The target is a Toprim domain-containing protein from Bacillota.

Target sequence: MGGKVIIVEGKTDAERLKSILAEPVTFVLTHGTPGPRALEAIEALRADEVYVFVDADFSGERIRRAVAEALPEARHLFTRKMYREIATTPLVHLAEVLMRAHFAVDLKAVRRAVEAEAEADPELRQALRRLYVRERRKPR

Starting nanobody, numbered sequentially along the chain: QVQLQESGGGLVQAGGSLRLSCAASGSIADILLTTWYRQAPGKQREWVATMLSIGIKFYASSVEGRFTLSRDNAKNTVYLQMNSLKPEDTAVYYCNLRQDGKKYWGQGTQVTVSS

Modelled complex:
């Protein structure tokens, strides 16, 4: 089959990554730790490159170990530590990870994500409120 | 924890230029996003420009071609070069840095463009 495969934990993860990719990628959903048959099916794809991009939690680590044992050539992609789940990771950070791994990324989609975040940024209002509250109560 | 201080604002005639600075109290080498916002009196805050950690920059259509983002990691400072200024650029400009899941805010710097 050739091309690139990204192993992800679930459908939402695949959808988020697909929204910012600008090249064809086959997504394989593990729905948990893959067994021997699932790993053989991935090998049967005969992809040029296999990547693992799963959440930074206990279940994700089990998936990575299973893939690393069966497919030692697979490359592992990671978010920064503070981003536990792909589903809640900012799209700009997912784009950063993919670009550093030499994926083609849809910069128009990333721009739209930046604009949407800036326009309706609830974290901006919440961050300012937390700063105000901390100043009145003093940090512990 | 990073504290930010904007500077470089002021009064300028239309067609003029200003360079805003956003100086950080700590290293900015690992910044995910650098964003400038502006807010004019009585209006909602407007996104101006964003720079990604890998150097890719996006600008609002109202400022594209006139404003340029840059940074100097050795000085822990982010810059917004504003050229060909117009009266509608009059606002308080705020910088925002996102690092390691946290957002850091400056206090703002006033830019006033007279006709």
């Amino acid at each position: 089959m050739g091309g690139k495969v990204i192993i992800v934990e679930g459908k939402t993860d695949a959808e988020r990554l697909k929204s910012i990719l600008a090249e064809p990628v086959t997504f394989v959903l593990t729905h948990g730790t893959p067994g021997p048959r699932a790993l053989e099916a991935i090998e049967a794809l005969r992809a040029d490159e296999v990547y693992v991009f799963v959440d930074a939690d206990f279940s994700g680590e089990r998936i990575r170990r299973a893939v690393a044992e069966a497919l030692p050539e697979a490359r592992h992609l990671f978010t920064r530590k503070m981003y536990r789940e792909i589903a809640t990771t900012p799209l700009v950070h997912l784009a950063e990870v993919l670009m550093r791994a030499h994926f083609a990324v849809d910069l128009k989609a990333v721009r739209r994500a930046v604009e949407a975040e800036a326009e309706a940024d609830p974290e901006l209002r919440q961050a300012l409120r937390r700063l105000y509250v901390r100043e009145r109560r003093k940090p512990r | 924890q990073v504290q930010l201080q904007e500077s470089g604002g002021g009064l300028v005639q239309a067609g003029g230029s200003l360079r805003l600075s956003c100086a950080a109290s700590g290293s900015i080498a690992d910044i995910l996003l650098t964003t400038w916002y502006r807010q004019a009196p009585g209006k909602q805050r407007e996104w101006v420009a964003t720079m990604l950690s890998i150097g890719i920059k996006f600008y609002a259509s109202s400022v594209e071609g006139r404003f340029t983002l840059s940074r100097d990691n050795a000085k822990n400072t982010v810059y917004l070069q504003m050229n060909s200024l117009k009266p509608e650029d009059t606002a308080v400009y705020y910088c925002n840095l996102r690092q390691d899941g946290k957002k850091y805010w400056g206090q703002g710097t006033q830019v006033t463009v007279s006709s």

Nothing here was measured: all structures and effects on binding are computed predictions.

## Round 1: Leu52Ile

The starting nanobody is the first template. Its Leu52, in CDR2, only grazes the target's Val110. Changing it to isoleucine is predicted to be harmful, so leucine stays. The variant cannot be placed reliably on the target, and so faint a contact does not explain why.

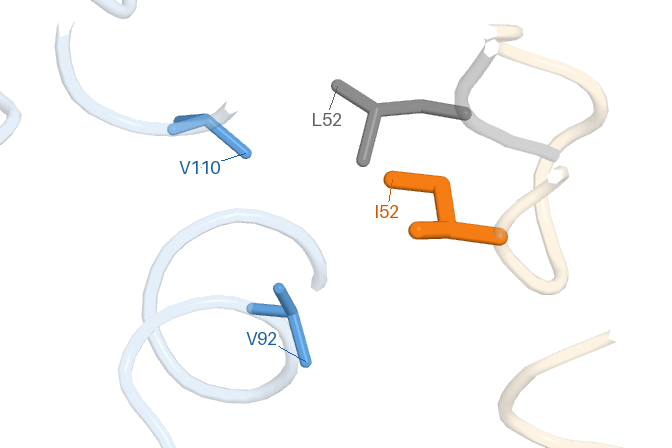
Leu52Ile near target Val92 and Val110, with the old side chain in gray, the new one in orange and target residues in blue. Dashes in these pictures mark polar contacts in a single prediction; a bond that most other predictions lack is treated as absent in the text.

## Round 2: Lys103Asp

Lys103, in CDR3, forms salt bridges with the target's Glu117 and Asp121 and rests against Glu123. With aspartate here, the design underperforms in silico and is set aside. No dependable binding mode emerges, plausibly because a negative charge now faces an acidic patch.

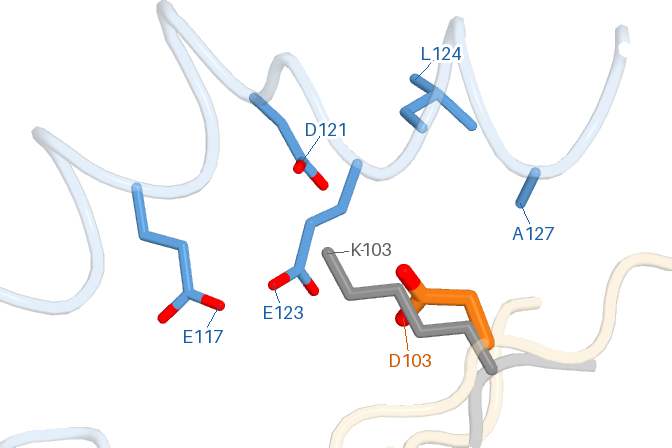
Lys103Asp laid onto the template's pose, with target Glu117, Asp121 and Glu123.

## Round 3: Ser53Phe

Phenylalanine replaces Ser53, a CDR2 residue that hydrogen-bonds to the target's Glu96. The variant comes out far behind in the prediction, and serine is kept. The new contacts are uncertain, but the ring cannot supply that hydrogen bond and may be too bulky for the site.

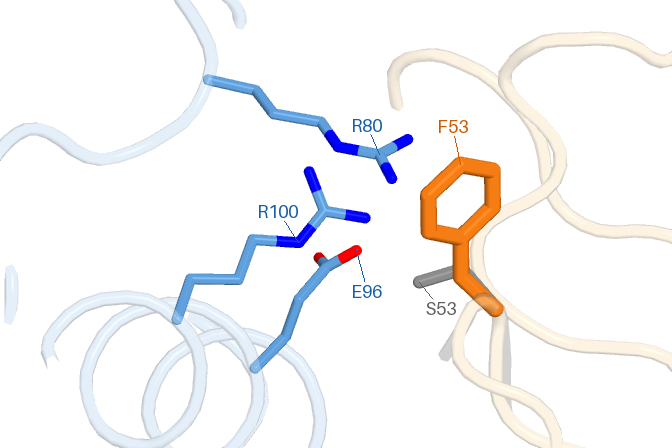
Ser53Phe laid onto the template's pose, with target Arg80, Glu96 and Arg100.

## Round 4: Thr50Ile and Gly101Thr

Thr50 in CDR2, which lies against the target's Val114, becomes isoleucine. Gly101 in CDR3, which brushes the target's Met82 and Tyr83, becomes threonine. The pair is expected to reduce affinity and is dropped. Both mutations add bulk, but with no trustworthy model of the complex and neither tried alone, the cause stays open.

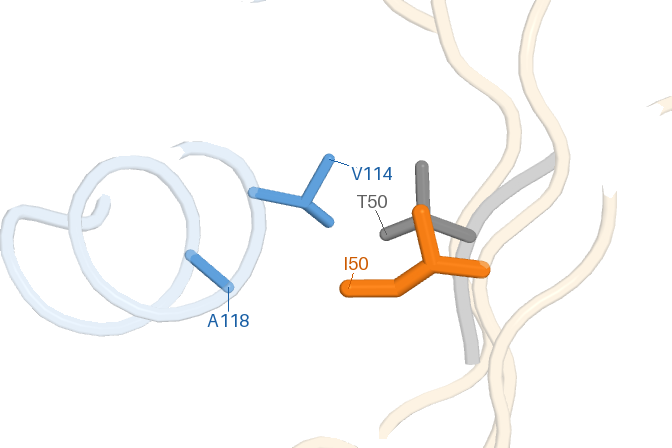
Thr50Ile with target Val114 and Ala118.

## Round 5: Phe58Leu

The ring of Phe58, in CDR2, nestles against the target's Val110, Arg111 and Val114. A leucine in its place is predicted to diminish binding sharply, leaving the template unchanged. The variant finds no convincing position on the target. Leucine is still hydrophobic, so the ring's size and flat shape probably matter.

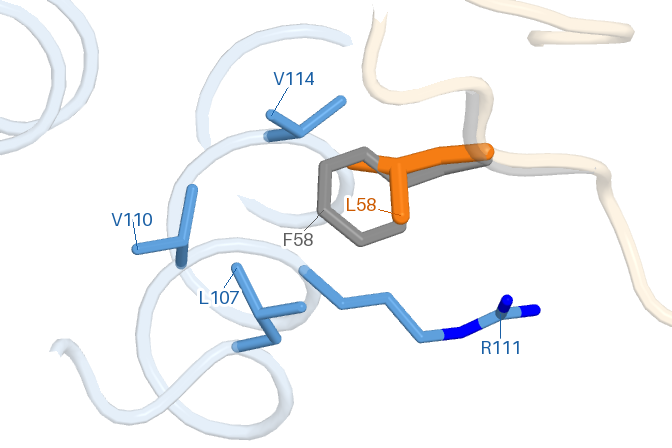
Phe58Leu laid onto the template's pose, with target Leu107, Val110, Arg111 and Val114.

## Round 6: Ile54Glu

Ile54, in CDR2, contacts the target's Met99 and Arg100. Mutated to glutamate, it comes out behind in the prediction, so isoleucine remains. How the variant would sit is unclear. Glutamate could in principle pair with arginine, but nonpolar contact with the methionine and the arginine's hydrocarbon stem seems to be worth more.

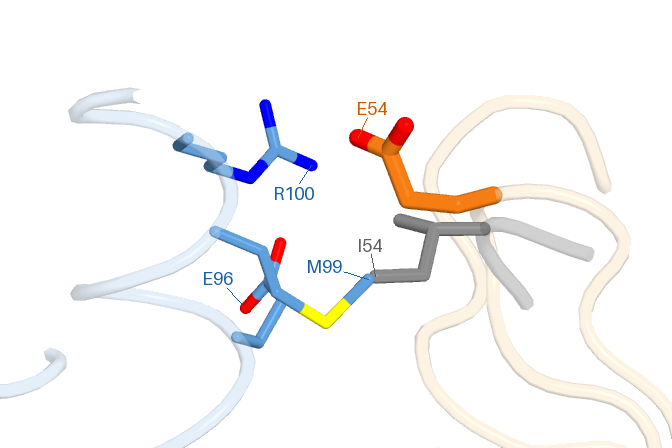
Ile54Glu with target Glu96, Met99 and Arg100.

## Round 7: Ile31Ala

Ile31, in CDR1, makes only glancing contact with the target's Arg80. Trimming it to alanine is predicted to be helpful, and this design becomes the template.

Ala31 is just as marginal a contact, but the neighboring Leu32 now reaches the target's Val92. The benefit may be indirect, with a smaller side chain letting the loop settle against a hydrophobic spot.

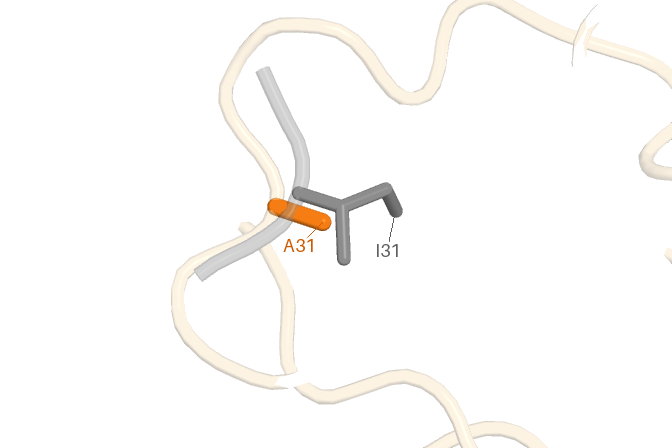
Ile31Ala, with no target residue close enough to be drawn.

## Round 8: Phe58Thr

Phe58, the aromatic partner of the target's Val110, Arg111 and Val114, now becomes threonine. This mutation is expected to reduce affinity greatly and is discarded. No reliable complex is modelled. Small and partly polar, threonine probably cannot cover the helix surface as the ring does, which agrees with the leucine result.

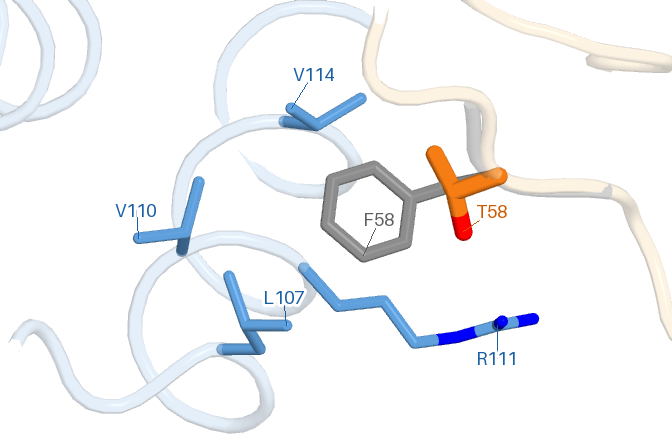
Phe58Thr laid onto the template's pose, with target Leu107, Val110, Arg111 and Val114.

## Round 9: Asp30Glu

Asp30, in CDR1, makes a backbone hydrogen bond to the target's Arg80. Lengthening it to glutamate is predicted to be harmless but brings no clear gain, so the template keeps aspartate. The hydrogen bond persists, while the binder's Leu32 loses contact with Arg80. A bond made through the backbone likely depends little on side-chain length.

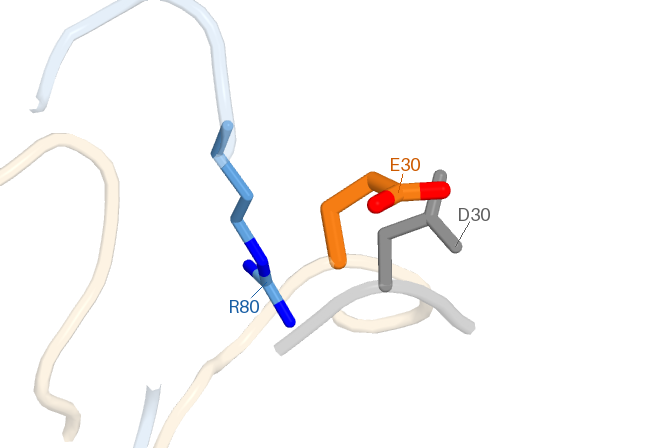
Asp30Glu with target Arg80.

## Round 10: Leu52Tyr and Ser53Ala

In CDR2, tyrosine replaces Leu52, which skims the target's Val110 and Val114, and alanine replaces Ser53, the hydrogen-bond partner of the target's Glu96. The double mutant underperforms by a wide margin in silico and is not kept.

Its placement is too uncertain to read contacts from. Losing the serine hydroxyl would fit both this result and round 3, though crowding by tyrosine could also be responsible.

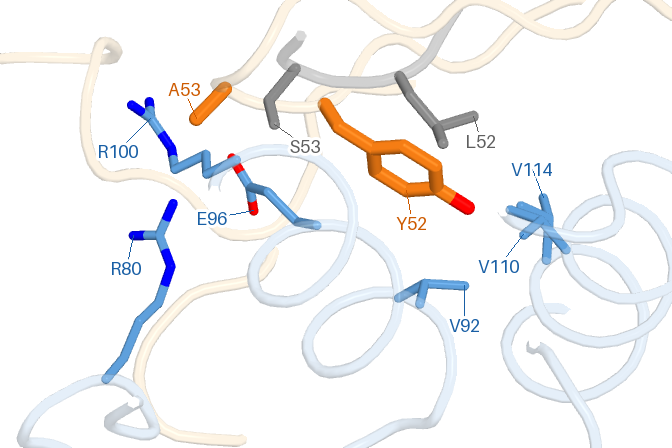
Leu52Tyr and Ser53Ala with target residues including Glu96, Val110 and Val114.

## Round 11: Gly101Pro and Lys102Thr

In CDR3, Gly101, at the fringe of the target's Met82 and Tyr83, becomes proline. Lys102, which has no lasting contact with the target, becomes threonine. Together they are predicted to boost binding, and both enter the template.

Pro101 rests on Met82, while Thr102 still has no steady partner. The binder's Asp100 gains a hydrogen bond and close contact with Tyr83, and its Arg98 leans against the target's Glu117, although its Leu32 parts from the target's Arg80. Swapping flexible glycine for rigid proline may hold the loop in a useful shape, but the two mutations' contributions cannot be separated.

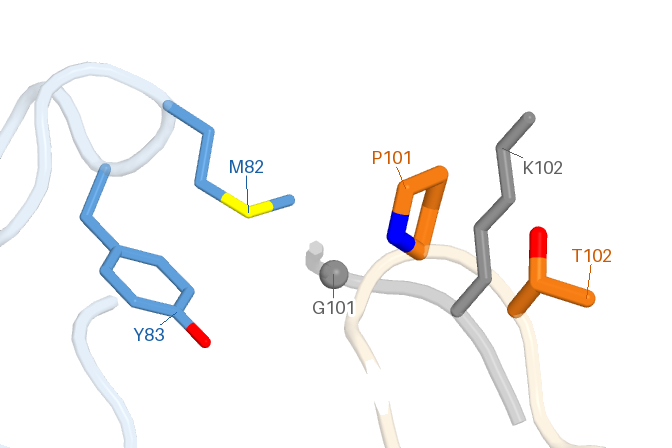
Gly101Pro and Lys102Thr with target Met82 and Tyr83.

## Round 12: Thr50Asp

Aspartate takes the place of Thr50, the CDR2 residue beside the target's Val114. The mutation is predicted to be harmful, and threonine stays.

Asp50 forms a salt bridge with the target's Arg111, but the nanobody shifts. Its Leu33, Arg45 and Leu52 pick up contacts, while in its framework Tyr37 loses the target's Ala118 and Trp47 loses Val114 and Glu115. The new charge pair apparently does not repay the displacement of these aromatic residues.

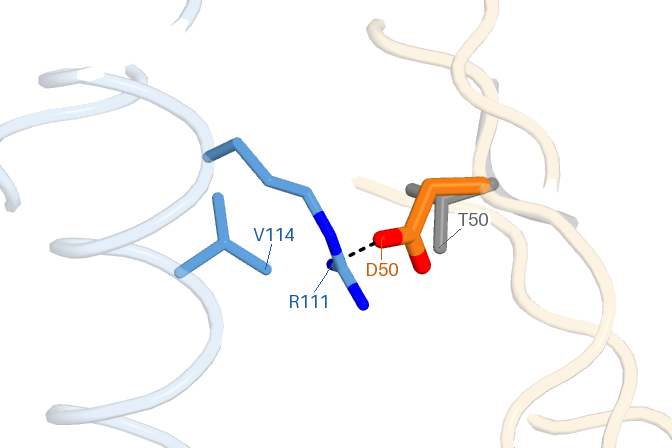
Thr50Asp with target Arg111 and Val114, the old binder laid onto the new pose.

## Round 13: Lys103Asp

The mutation from round 2 is now made in a template carrying Ala31, Pro101 and Thr102, where Lys103 has a salt bridge only to the target's Glu117. The variant outperforms the template in silico and replaces it.

Asp103 forms salt bridges with the target's Arg125 and Arg129 and a backbone hydrogen bond to Gln126. The binder's Asp100 also pairs with Arg129. As a possible cost, the binder's Arg98 sits near both positive arginines and fits less snugly against Glu117.

The intervening mutations, perhaps those in CDR3, seem to let aspartate reach a basic patch. The same mutation can thus have opposite predicted effects in different templates.

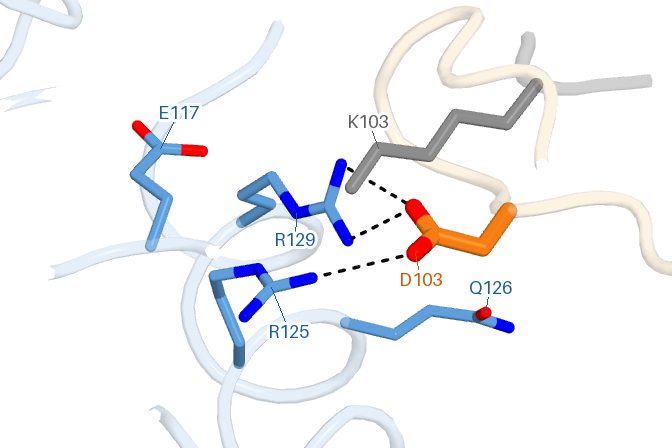
Lys103Asp with target Glu117, Arg125, Gln126 and Arg129.

## Round 14: Asp100Val

Asp100, in CDR3, lies against the target's Tyr83 and Arg129, hydrogen-bonding to the first and forming a salt bridge with the second. Valine here comes out far behind in the prediction and is rejected.

Val100 still touches Tyr83, but both polar bonds vanish and the nanobody moves. Its Trp47 loses the target's Val114, and its Pro101 loses the target's Arg130. The carboxylate probably anchors the loop in a way that a nonpolar group of similar size cannot.

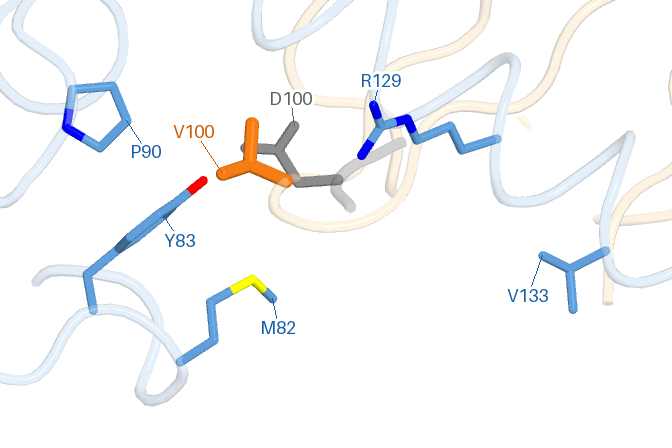
Asp100Val with target residues including Met82, Tyr83 and Arg129.

## Round 15: Ile56Val

Ile56, in CDR2, sits against the target's Met99. Shortening it to valine leaves predicted binding about the same, and the template retains isoleucine. Val56 still meets Met99, and the binder's Pro101 gains a contact with the target's Val133. The extra carbon appears dispensable.

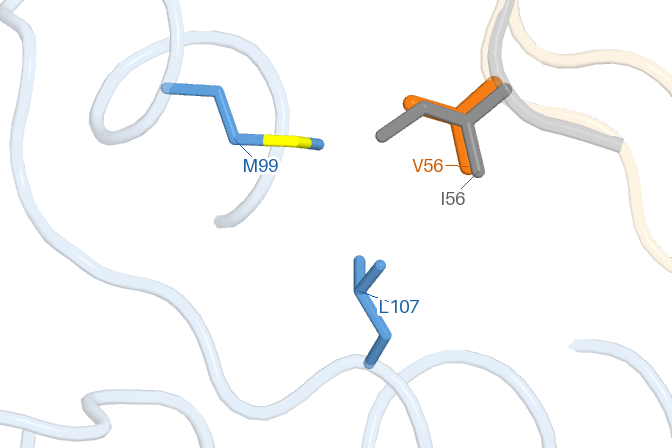
Ile56Val with target Met99 and Leu107.

## The final design

The best design is the template from round 13, which carries Ile31Ala, Gly101Pro, Lys102Thr and Lys103Asp. It comes out far ahead of the starting nanobody in the prediction, and its interface is modelled with confidence.

Final sequence: QVQLQESGGGLVQAGGSLRLSCAASGSIADALLTTWYRQAPGKQREWVATMLSIGIKFYASSVEGRFTLSRDNAKNTVYLQMNSLKPEDTAVYYCNLRQDPTDYWGQGTQVTVSS

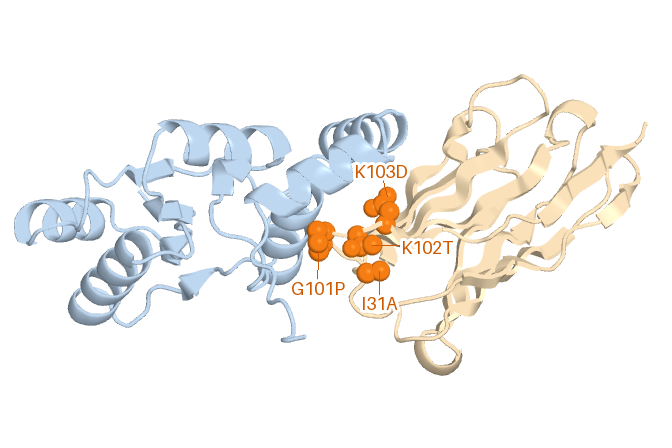
The final complex, with the target in pale blue, the binder in pale orange and side chains that differ from the start as orange spheres.

## What this target wants from a binder

In CDR2, the predictions favor an aromatic ring at 58 against the target's Leu107, Val110, Arg111 and Val114, and a small hydrogen-bonding residue at 53 for its Glu96. They also favor nonpolar side chains at 54 and 56 beside its Met99, with valine sufficient at 56. The binder's Leu32, Leu33, Tyr37 and Trp47 add hydrophobic contact, though none was mutated.

In CDR3, they favor aspartates at 100 and 103, facing the target's Tyr83, Arg125 and Arg129. Asp103 is predicted to help only in the template that already has a small residue at 31 and the Pro101–Thr102 pair. Position 30, in CDR1, accepts either acidic residue.

The predictions argue against shrinking Phe58, adding bulk at 53, putting a negative charge at 50 or 54, branching Leu52 into isoleucine, or removing the carboxylate at 100.